# Editing a minibinder against a bacterial molybdenum cofactor carrier

The target was a molybdenum cofactor carrier from bacteria.

Target sequence: MLLKIISGGQTGADRAALDAGLDAGFPIGGSCPVGRMAEDGPIDQRYNLLEIGGGYRQRTRKNVADGDGTAIFYDAYLQGGTEATVAFCIKQGKPYKLIDIALVTQTVAVDLLMDFVQQFNISILNVAGPRASGCPAIYDYVNQVISQVIQRSMAE

Starting binder sequence: NEKEKNKEVLKVIQIDSIDPKHLRKRVKKGRKELKKIEKKYGKTKMTEALKSLLDIIQKALDEL

The two are predicted to dock like this:
């Protein structure tokens, strides 16, 4: 049973997932860098995130570790922090689900993530993907998909 | 025939597993499926992206 969404608080995929949780009144969390660094300035305090040392890499590693599984959104190519997330999932033996927004409709992505949550008994879902500047379409896609995953999980 | 191409591509991106031995097997299967797609439809940006994904996963597996 899905109970919580966690992410790193960066623009794009991270923010979209946290916003989906806040808008639905669903529990959110996660780790962010000391100083609450993000592309659009310091992460707003309404995102109840734990500040940790070691910059973006360490908070990414911790979010993978803290989640029961990770939904990884991307547009065609895994790059930067999103590539690192995949590597952390594999090295930590954590379940992950890859969603290429160029190939997968939002409807199909919701079905895939509902199946993923059920298959691995995920209570804490970590969400990762590119920042907004790297993928302009990512926020709307992830926000709509995670909102629907939350709604379907709450209806259970 | 865009729907059929997407269906074959989706088979490749379903390479999620927590067991490294199982994941290595899925990467091999994914590379075989990717070659079939390239033979049927040619090399495209999509097939190049899928090769990149498989290479990233293999790199992580090699570092275990």
């Amino acid at each position: 049973m899905l109970l919580k969404i966690i992410s790193g608080g960066q623009t794009g995929a991270d923010r979209a997932a946290l916003d989906a949780g806040l808008d639905a009144g669903f529990p959110i969390g996660g780790s962010c860098p000391v100083g609450r660094m993000a592309e659009d300035g310091p992460i707003d305090q309404r995102y109840n995130l734990l500040e940790i040392g070691g910059g973006y890499r360490q908070r990414t590693r911790k979010n993978v570790a803290d989640g029961d599984g990770t939904a990884i959104f991307y547009d065609a190519y895994l790059q930067g922090g999103t590539e690192a997330t995949v590597a952390f999932c594999i090295k930590q033996g954590k379940p992950y689900k890859l969603i290429d927004i160029a190939l997968v409709t939002q409807t199909v992505a919701v079905d895939l993530l509902m199946d993923f949550v059920q298959q691995f008994n995920i209570s804490i879902l970590n969400v990762a993907g590119p920042r907004a500047s790297g993928c302009p379409a990512i926020y709307d896609y992830v926000n709509q998909v995670i909102s629907q995953v939350i709604q379907r999980s709450m209806a259970e | 025939n865009e729907k059929e191409k997407n269906k074959e591509v989706l088979k490749v991106i379903q390479i999620d597993s927590i067991d490294p031995k199982h994941l290595r097997k899925r990467v091999k299967k994914g590379r075989k499926e990717l070659k079939k797609i390239e033979k049927k439809y040619g090399k495209t940006k999509m097939t190049e992206a899928l090769k990149s994904l498989l290479d990233i996963i293999q790199k992580a597996l090699d570092e275990l």

Every structure and binding outcome described here came from computation, not from experiment.

## 1. Leu23→Trp, Lys45→Tyr, Glu48→Leu and Glu63→Trp

After these four edits, the binder was predicted to bind far more loosely than its parent, the starting design. In the parent, Leu23 lay against target Ile90, Glu63 formed a salt bridge with target Lys91, and Lys45 and Glu48 grazed target Tyr77. The mutant could not be placed reliably on the target, so no single edit could be blamed, and all were discarded.

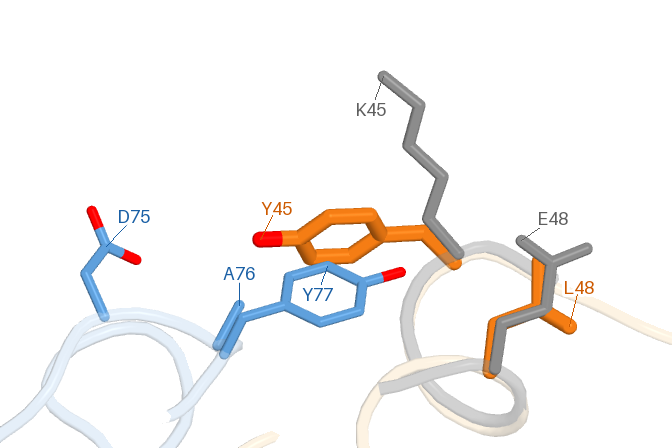
Lys45→Tyr and Glu48→Leu laid onto the parent's pose, with old side chains in gray, new ones in orange, and target Asp75, Ala76 and Tyr77 in blue. In every panel, a dashed line is a polar contact in that particular model; the text counts only contacts that most of the models share.

## 2. Glu48→Thr

In the modelled complex, Glu48→Thr was roughly neutral for affinity. Both side chains only brushed target Tyr77, suggesting that the charge at this position in the binder's third helix mattered little. A backbone hydrogen bond between binder Ile15 and target Tyr96 disappeared without evident cost. The parent was retained.

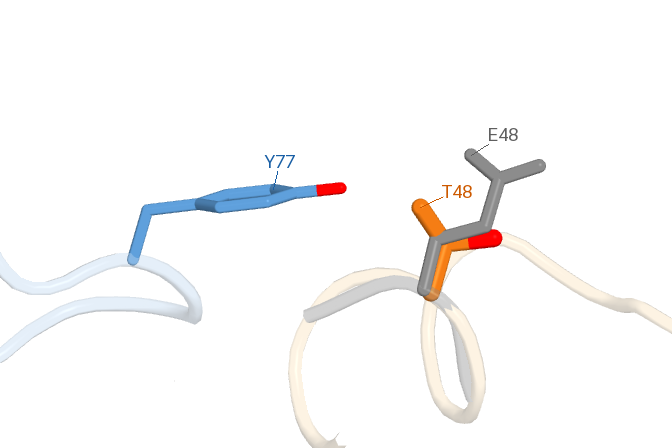
Glu48→Thr beside target Tyr77.

## 3. Ala49→Lys

Introduced into the parent, Ala49→Lys was a large setback for predicted binding. Alanine had nestled against target Ala76 and Tyr77. Lysine kept both contacts and added a salt bridge to target Asp100, so the contacts alone did not explain the loss. Possibly a long side chain cost more to accommodate than the charge pair repaid. Alanine stayed.

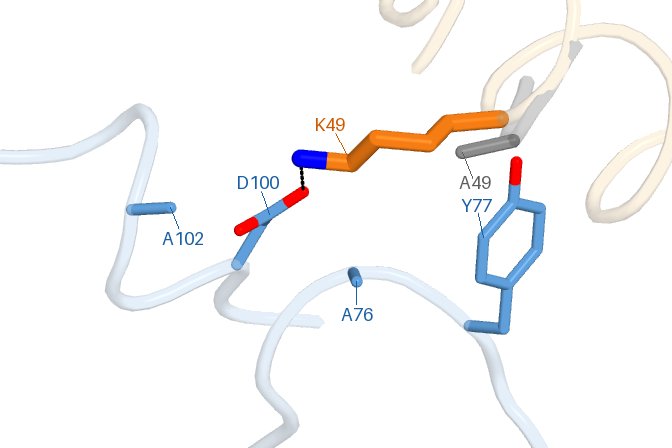
Ala49→Lys with target Ala76, Tyr77, Asp100 and Ala102.

## 4. Gln14→Ser, Ile18→His, Leu23→Phe and Ile56→Met

When introduced together, these edits severely impaired predicted binding and were dropped. Ser14 lost glutamine's faint contacts with target Lys97 and Leu112, and His18 kept target Gly93 and Pro95 but lost Lys94. Phe23 and Met56 kept the old contacts and also reached target Tyr96 and Val86, respectively. Broader contact at those positions thus did not ensure a better design, although the individual effects could not be separated.

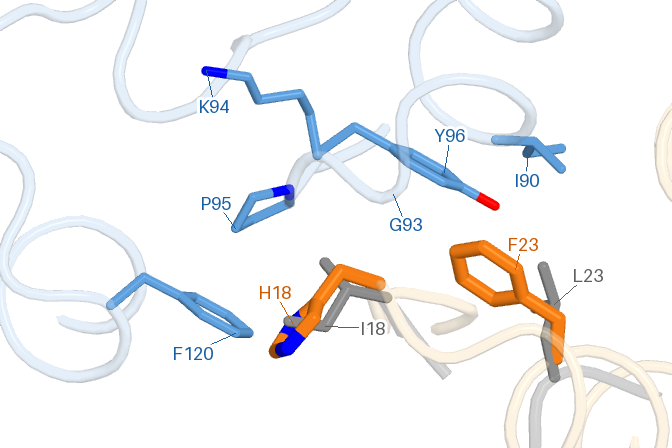
Ile18→His and Leu23→Phe near target Ile90, Gly93, Lys94, Pro95 and Tyr96.

## 5. Gln14→Phe, Lys45→Ser, Ile56→Val and Ala60→Gly

Placed in the parent, these edits appeared strongly unfavorable to modelled binding. Phe14 settled against target Leu112, Ser45 still skimmed target Tyr77, and Val56 added target Val86. However, Gly60 gave up most of alanine's packing against target Ala87 and Ile90, and binder Leu53 lost target Leu98. Glycine removes a methyl group and tends to destabilize helices, making it a plausible but unproven contributor. None of the edits was kept.

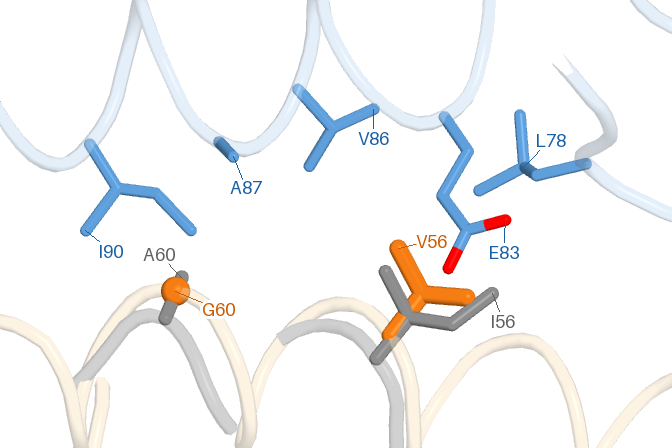
Ile56→Val and Ala60→Gly with target Leu78, Glu83, Val86, Ala87 and Ile90.

## 6. Ala49→Leu

After Ala49→Leu, the binder was expected to bind much more weakly, and no dependable arrangement of the complex emerged. Both a charged and a hydrophobic replacement had now fared badly, which pointed to size: the space against target Ala76 and Tyr77 probably suited little more than a methyl group. The parent kept Ala49.

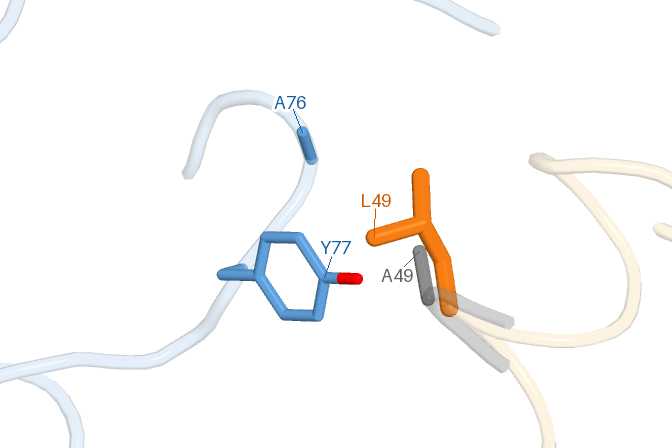
Ala49→Leu beside target Ala76 and Tyr77.

## 7. Leu23→Val, Lys45→Phe, Ala49→Glu and Glu63→Tyr

For the binder in complex with the target, this combination sharply reduced computed affinity and was discarded. The mutant's position on the target was too uncertain to assign contacts. It enlarged residue 49 again, shortened a side chain facing target Ile90 and removed the acidic partner of target Lys91, any of which might have contributed.

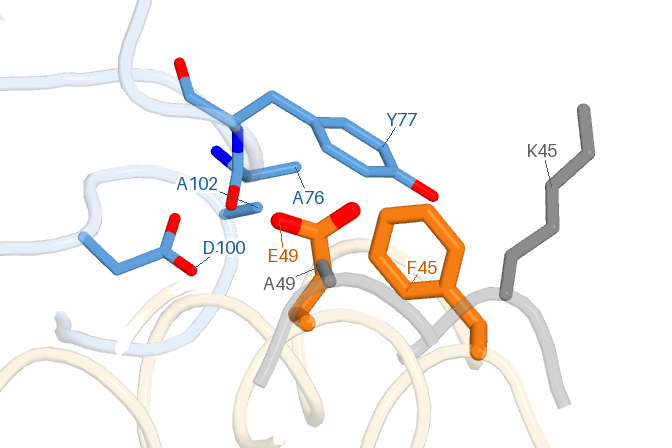
Ala49→Glu and Lys45→Phe laid onto the parent's pose near target Ala76, Tyr77, Asp100 and Ala102.

## 8. Met46→Arg

Introduced alone, Met46→Arg was an improvement for predicted binding. Methionine, in the third helix, had rested against target Leu103. Arginine preserved that contact and formed a salt bridge with target Asp100. Its aliphatic stem and charged tip probably suited a target loop that offered hydrophobic and acidic groups close together.

Contacts from the binder's first helix also shifted: Asn6 replaced Val9 against target Leu103, and Leu10 met target Val104. This mutant became the parent.

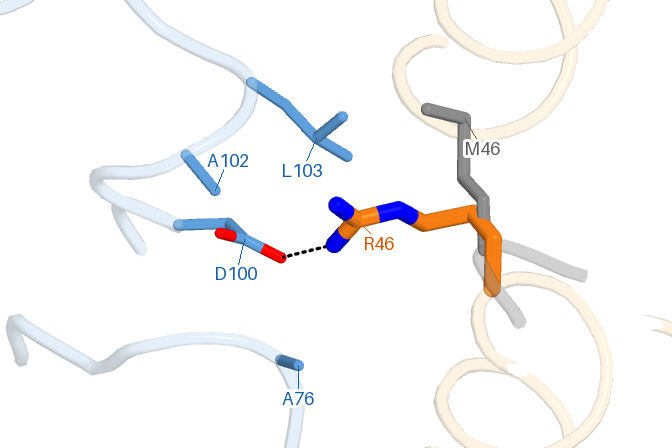
Met46→Arg with target Ala76, Asp100, Ala102 and Leu103.

## 9. Leu53→Lys

When introduced into the new parent, Leu53→Lys greatly impaired modelled binding. Like leucine, lysine lay against target Leu78 and Leu98, and it added a hydrogen bond to target Tyr74, while binder Leu10 lost target Val104. Placing a charge between hydrophobic side chains strips away its water, a cost the hydrogen bond probably could not cover. Leucine stayed.

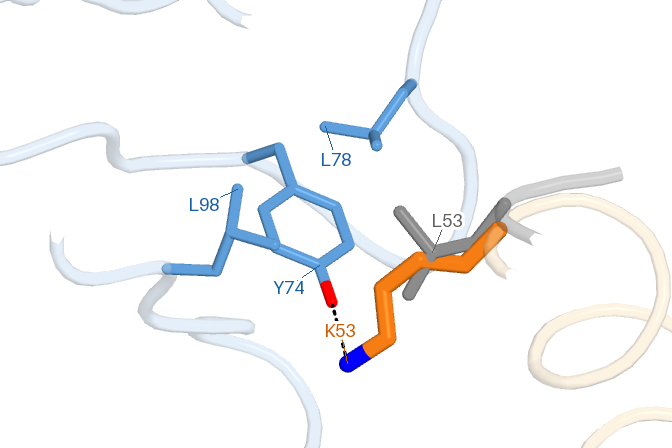
Leu53→Lys among target Tyr74, Leu78 and Leu98.

## 10. Lys45→Ser

Lys45→Ser, placed in the parent, seemed inconsequential for predicted binding. Either residue made only glancing contact with target Tyr77, so length and charge apparently mattered little at this edge of the interface. The parent was unchanged.

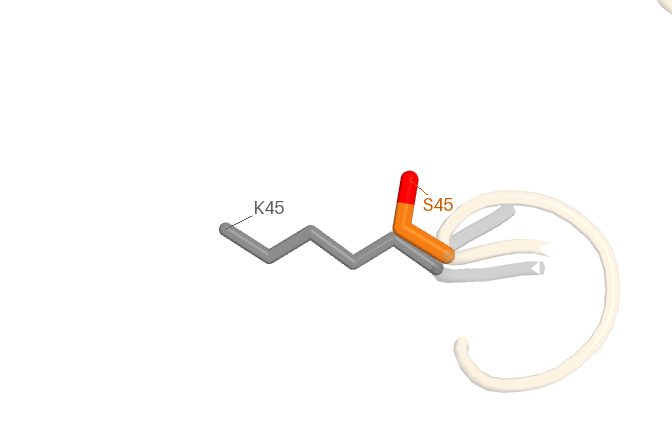
Lys45→Ser, with no target residue near enough to be drawn.

## 11. Leu23→Val, Ala49→Thr, Ser52→Asp and Leu53→Ala

After these edits, the binder was predicted to hold the target far less tightly. Val23 lost target Ile90, Asp52 lost target Tyr77, and Ala53 kept target Leu78 but no longer reached Leu98. New hydrogen bonds, from Thr49 to the backbone of target Ala76 and from binder Gln14 to target Lys97, did not compensate. Lost hydrophobic packing and crowding at position 49 were both plausible causes. The mutant was set aside.

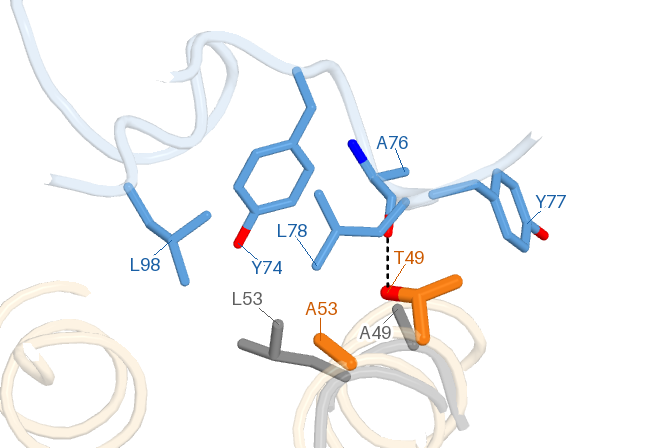
Ala49→Thr and Leu53→Ala with target Tyr74, Ala76, Tyr77, Leu78 and Leu98.

## 12. Asp16→Leu

Within the complex, Asp16→Leu left computed affinity about the same. This first-helix position exchanged a salt bridge with target Lys97 for a backbone hydrogen bond with target Tyr96. Nearby, binder Gln14 and Ser17 engaged target Lys97, and binder Ile13 met target Leu98. The gains may have balanced the loss, and the parent was retained.

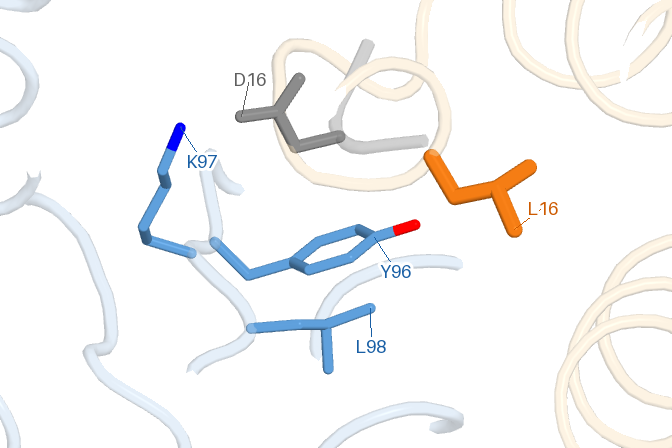
Asp16→Leu beside target Tyr96, Lys97 and Leu98.

## 13. Glu48→Ala

Introduced into the parent, Glu48→Ala was a neutral change for predicted binding and was not adopted. Alanine only grazed target Tyr77, as glutamate and threonine had, supporting the view that position 48 contributed little.

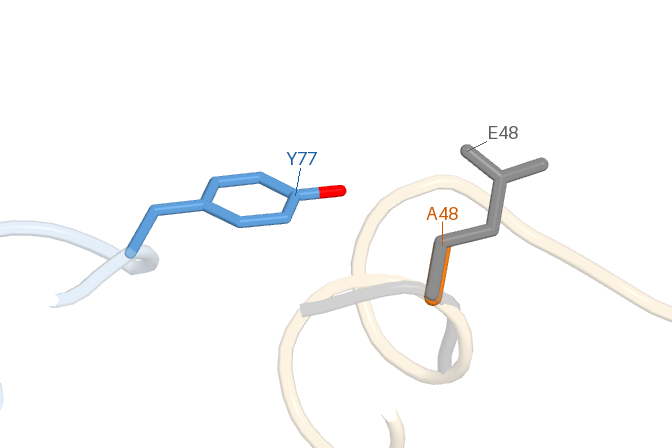
Glu48→Ala beside target Tyr77.

## 14. Asp16→Gly, Ile18→Asp, Ile57→Ala and Leu64→Ile

When made together, these edits greatly weakened modelled binding. Gly16 lost the salt bridge to target Lys97. Ile18 had touched target Pro95 and Phe120 in this parent, whereas Asp18 kept only Pro95. Ala57 scarcely reached target Ile90, although Ile64 gained that residue while remaining against target Lys91. Several supports were weakened at once, so the loss could not be assigned to one edit. The parent stood.

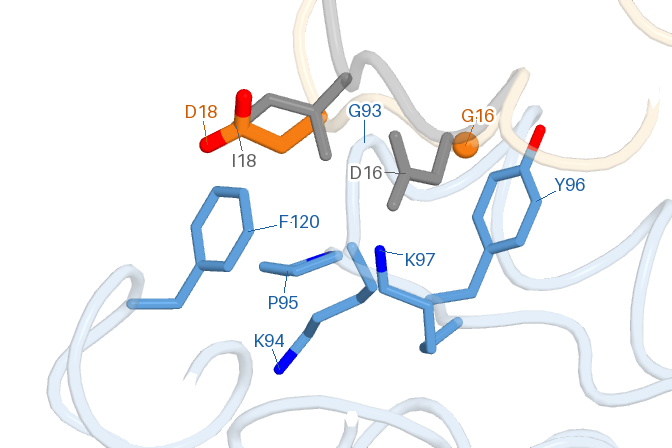
Ile18→Asp and Asp16→Gly near target Pro95, Tyr96, Lys97 and Phe120.

## 15. Ile15→Met

Placed in the parent, Ile15→Met appeared to make little difference to predicted binding. Both residues formed a backbone hydrogen bond with target Tyr96, an interaction that need not depend on the side chain. Isoleucine was retained.

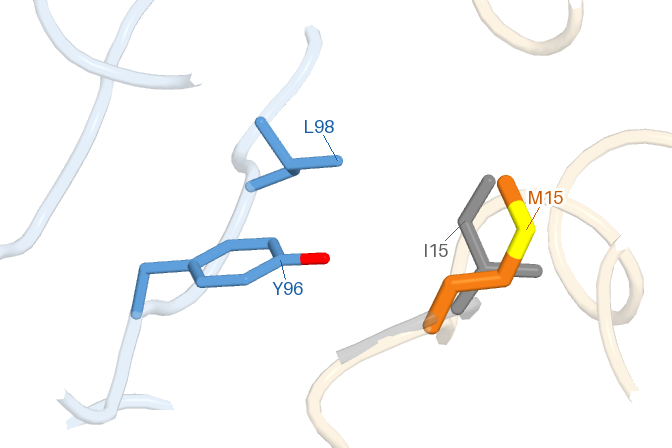
Ile15→Met with target Tyr96 and Leu98.

## 16. Asp16→Leu, Ile18→Asp, Lys45→Ser and Leu64→Ile

After these four edits, the binder was predicted to bind more tightly, and the mutant became the parent. Leu16 again traded the salt bridge for a backbone hydrogen bond with target Tyr96. In the adjoining loop, Asp18 left target Pro95, stayed against Phe120, took over the bridge to Lys97 and bonded backbone to backbone with Tyr96. Binder Ser17 hydrogen-bonded to the backbone of target Leu98, while binder Ile13 and Asp19 met target Leu98 and Phe120, respectively. Elsewhere, Ile64 added target Ile90, Ser45 remained peripheral, and binder Arg46 lost its bridge to target Asp100.

Asp16→Leu and Lys45→Ser had each been neutral alone, and the other two edits had appeared in the much poorer mutant 14. The benefit therefore seemed to depend on context, perhaps because this combination let the loop pair with the target strand while still giving Lys97 an acidic partner.

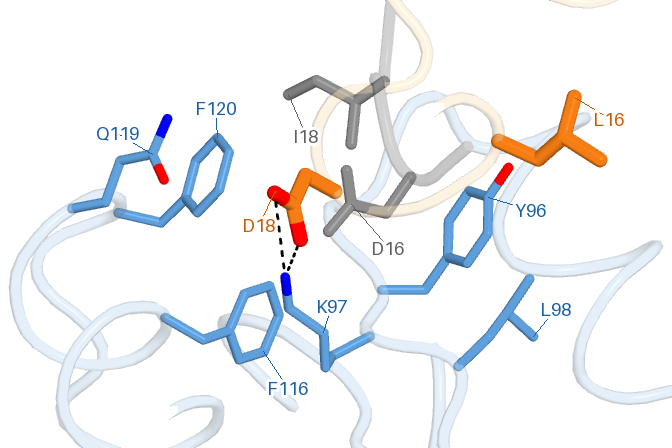
Ile18→Asp and Asp16→Leu, with the old binder laid onto the new pose, near target Tyr96, Lys97, Leu98 and Phe120.

## 17. Ser52→Pro

In the modelled complex, Ser52→Pro was about neutral for affinity. Proline lay against target Tyr77 as serine had, and binder Arg46 gained a hydrogen bond to the backbone of target Ala102. Proline often disrupts helices, but no net penalty appeared here. The edit was not carried forward.

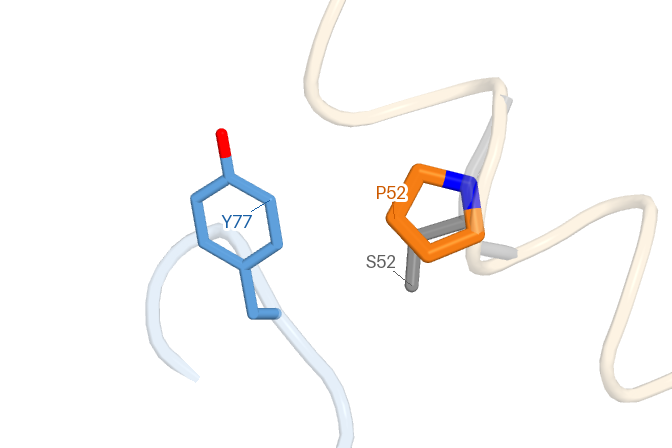
Ser52→Pro beside target Tyr77.

## 18. Gln14→Val, Pro20→Ile, Arg46→Trp and Ala60→Glu

Introduced together, these edits were a major setback for predicted binding, leaving no trustworthy placement on the target. In the parent, Gln14 made only light contacts, Pro20 lay against target Gly93 and Lys94, Arg46 against target Leu103, and Ala60 against target Ala87 and Ile90. Glutamate may have been too large and polar for that last site, but the cause remained unresolved. The parent was kept.

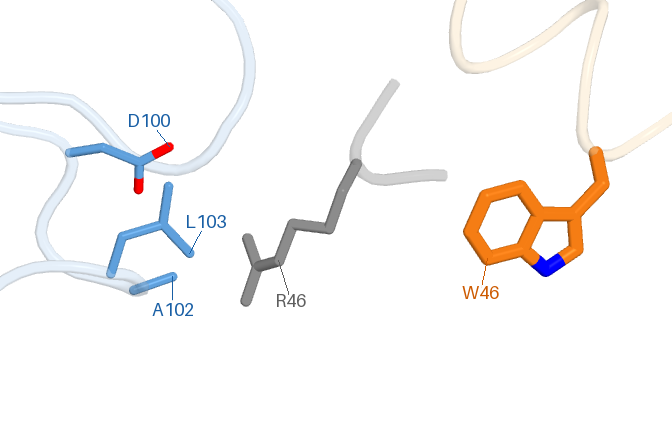
Arg46→Trp laid onto the parent's pose near target Asp100, Ala102 and Leu103.

## The resulting design

Mutant 16 was the best overall, with predicted binding far better than that of the starting design. It carried Met46→Arg together with Asp16→Leu, Ile18→Asp, Lys45→Ser and Leu64→Ile.

Final binder sequence: NEKEKNKEVLKVIQILSDDPKHLRKRVKKGRKELKKIEKKYGKTSRTEALKSLLDIIQKALDEI

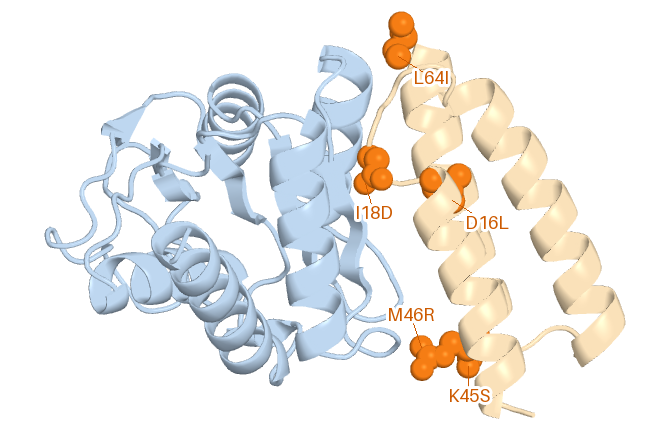
The final complex, with the target in pale blue, the binder in pale orange and the side chains that differ from the start as orange spheres.

## What the target wanted from a binder

The predictions favored a largely hydrophobic face on the binder's third helix, with side chains matched to the available space. Alanine suited position 49, against target Ala76 and Tyr77, and leucine suited position 53, against target Leu78 and Leu98. Binder Ile56 also covered target Leu78, while binder Leu23, Ile57, Ala60, Leu61 and Ile64 gathered around target Ile90, and binder Glu63 paired with target Lys91. Evidence for these further positions came only from modelled contacts and combined edits.

Around that face, the predictions favored arginine at binder position 46, beside target Leu103, although its salt bridge did not persist. They also favored backbone hydrogen bonds from binder residues 16 to 18 to target Tyr96 and Leu98, with leucine at 16 and an aspartate at 18 facing target Lys97. Binder positions 15, 45, 48 and 52 tolerated the single edits tried.

The changes most clearly disfavored were bulk at position 49 and a positive charge at position 53, even when they brought a new salt bridge or hydrogen bond. Combinations that trimmed the side chains around target Ile90 were also consistently predicted to bind far more weakly.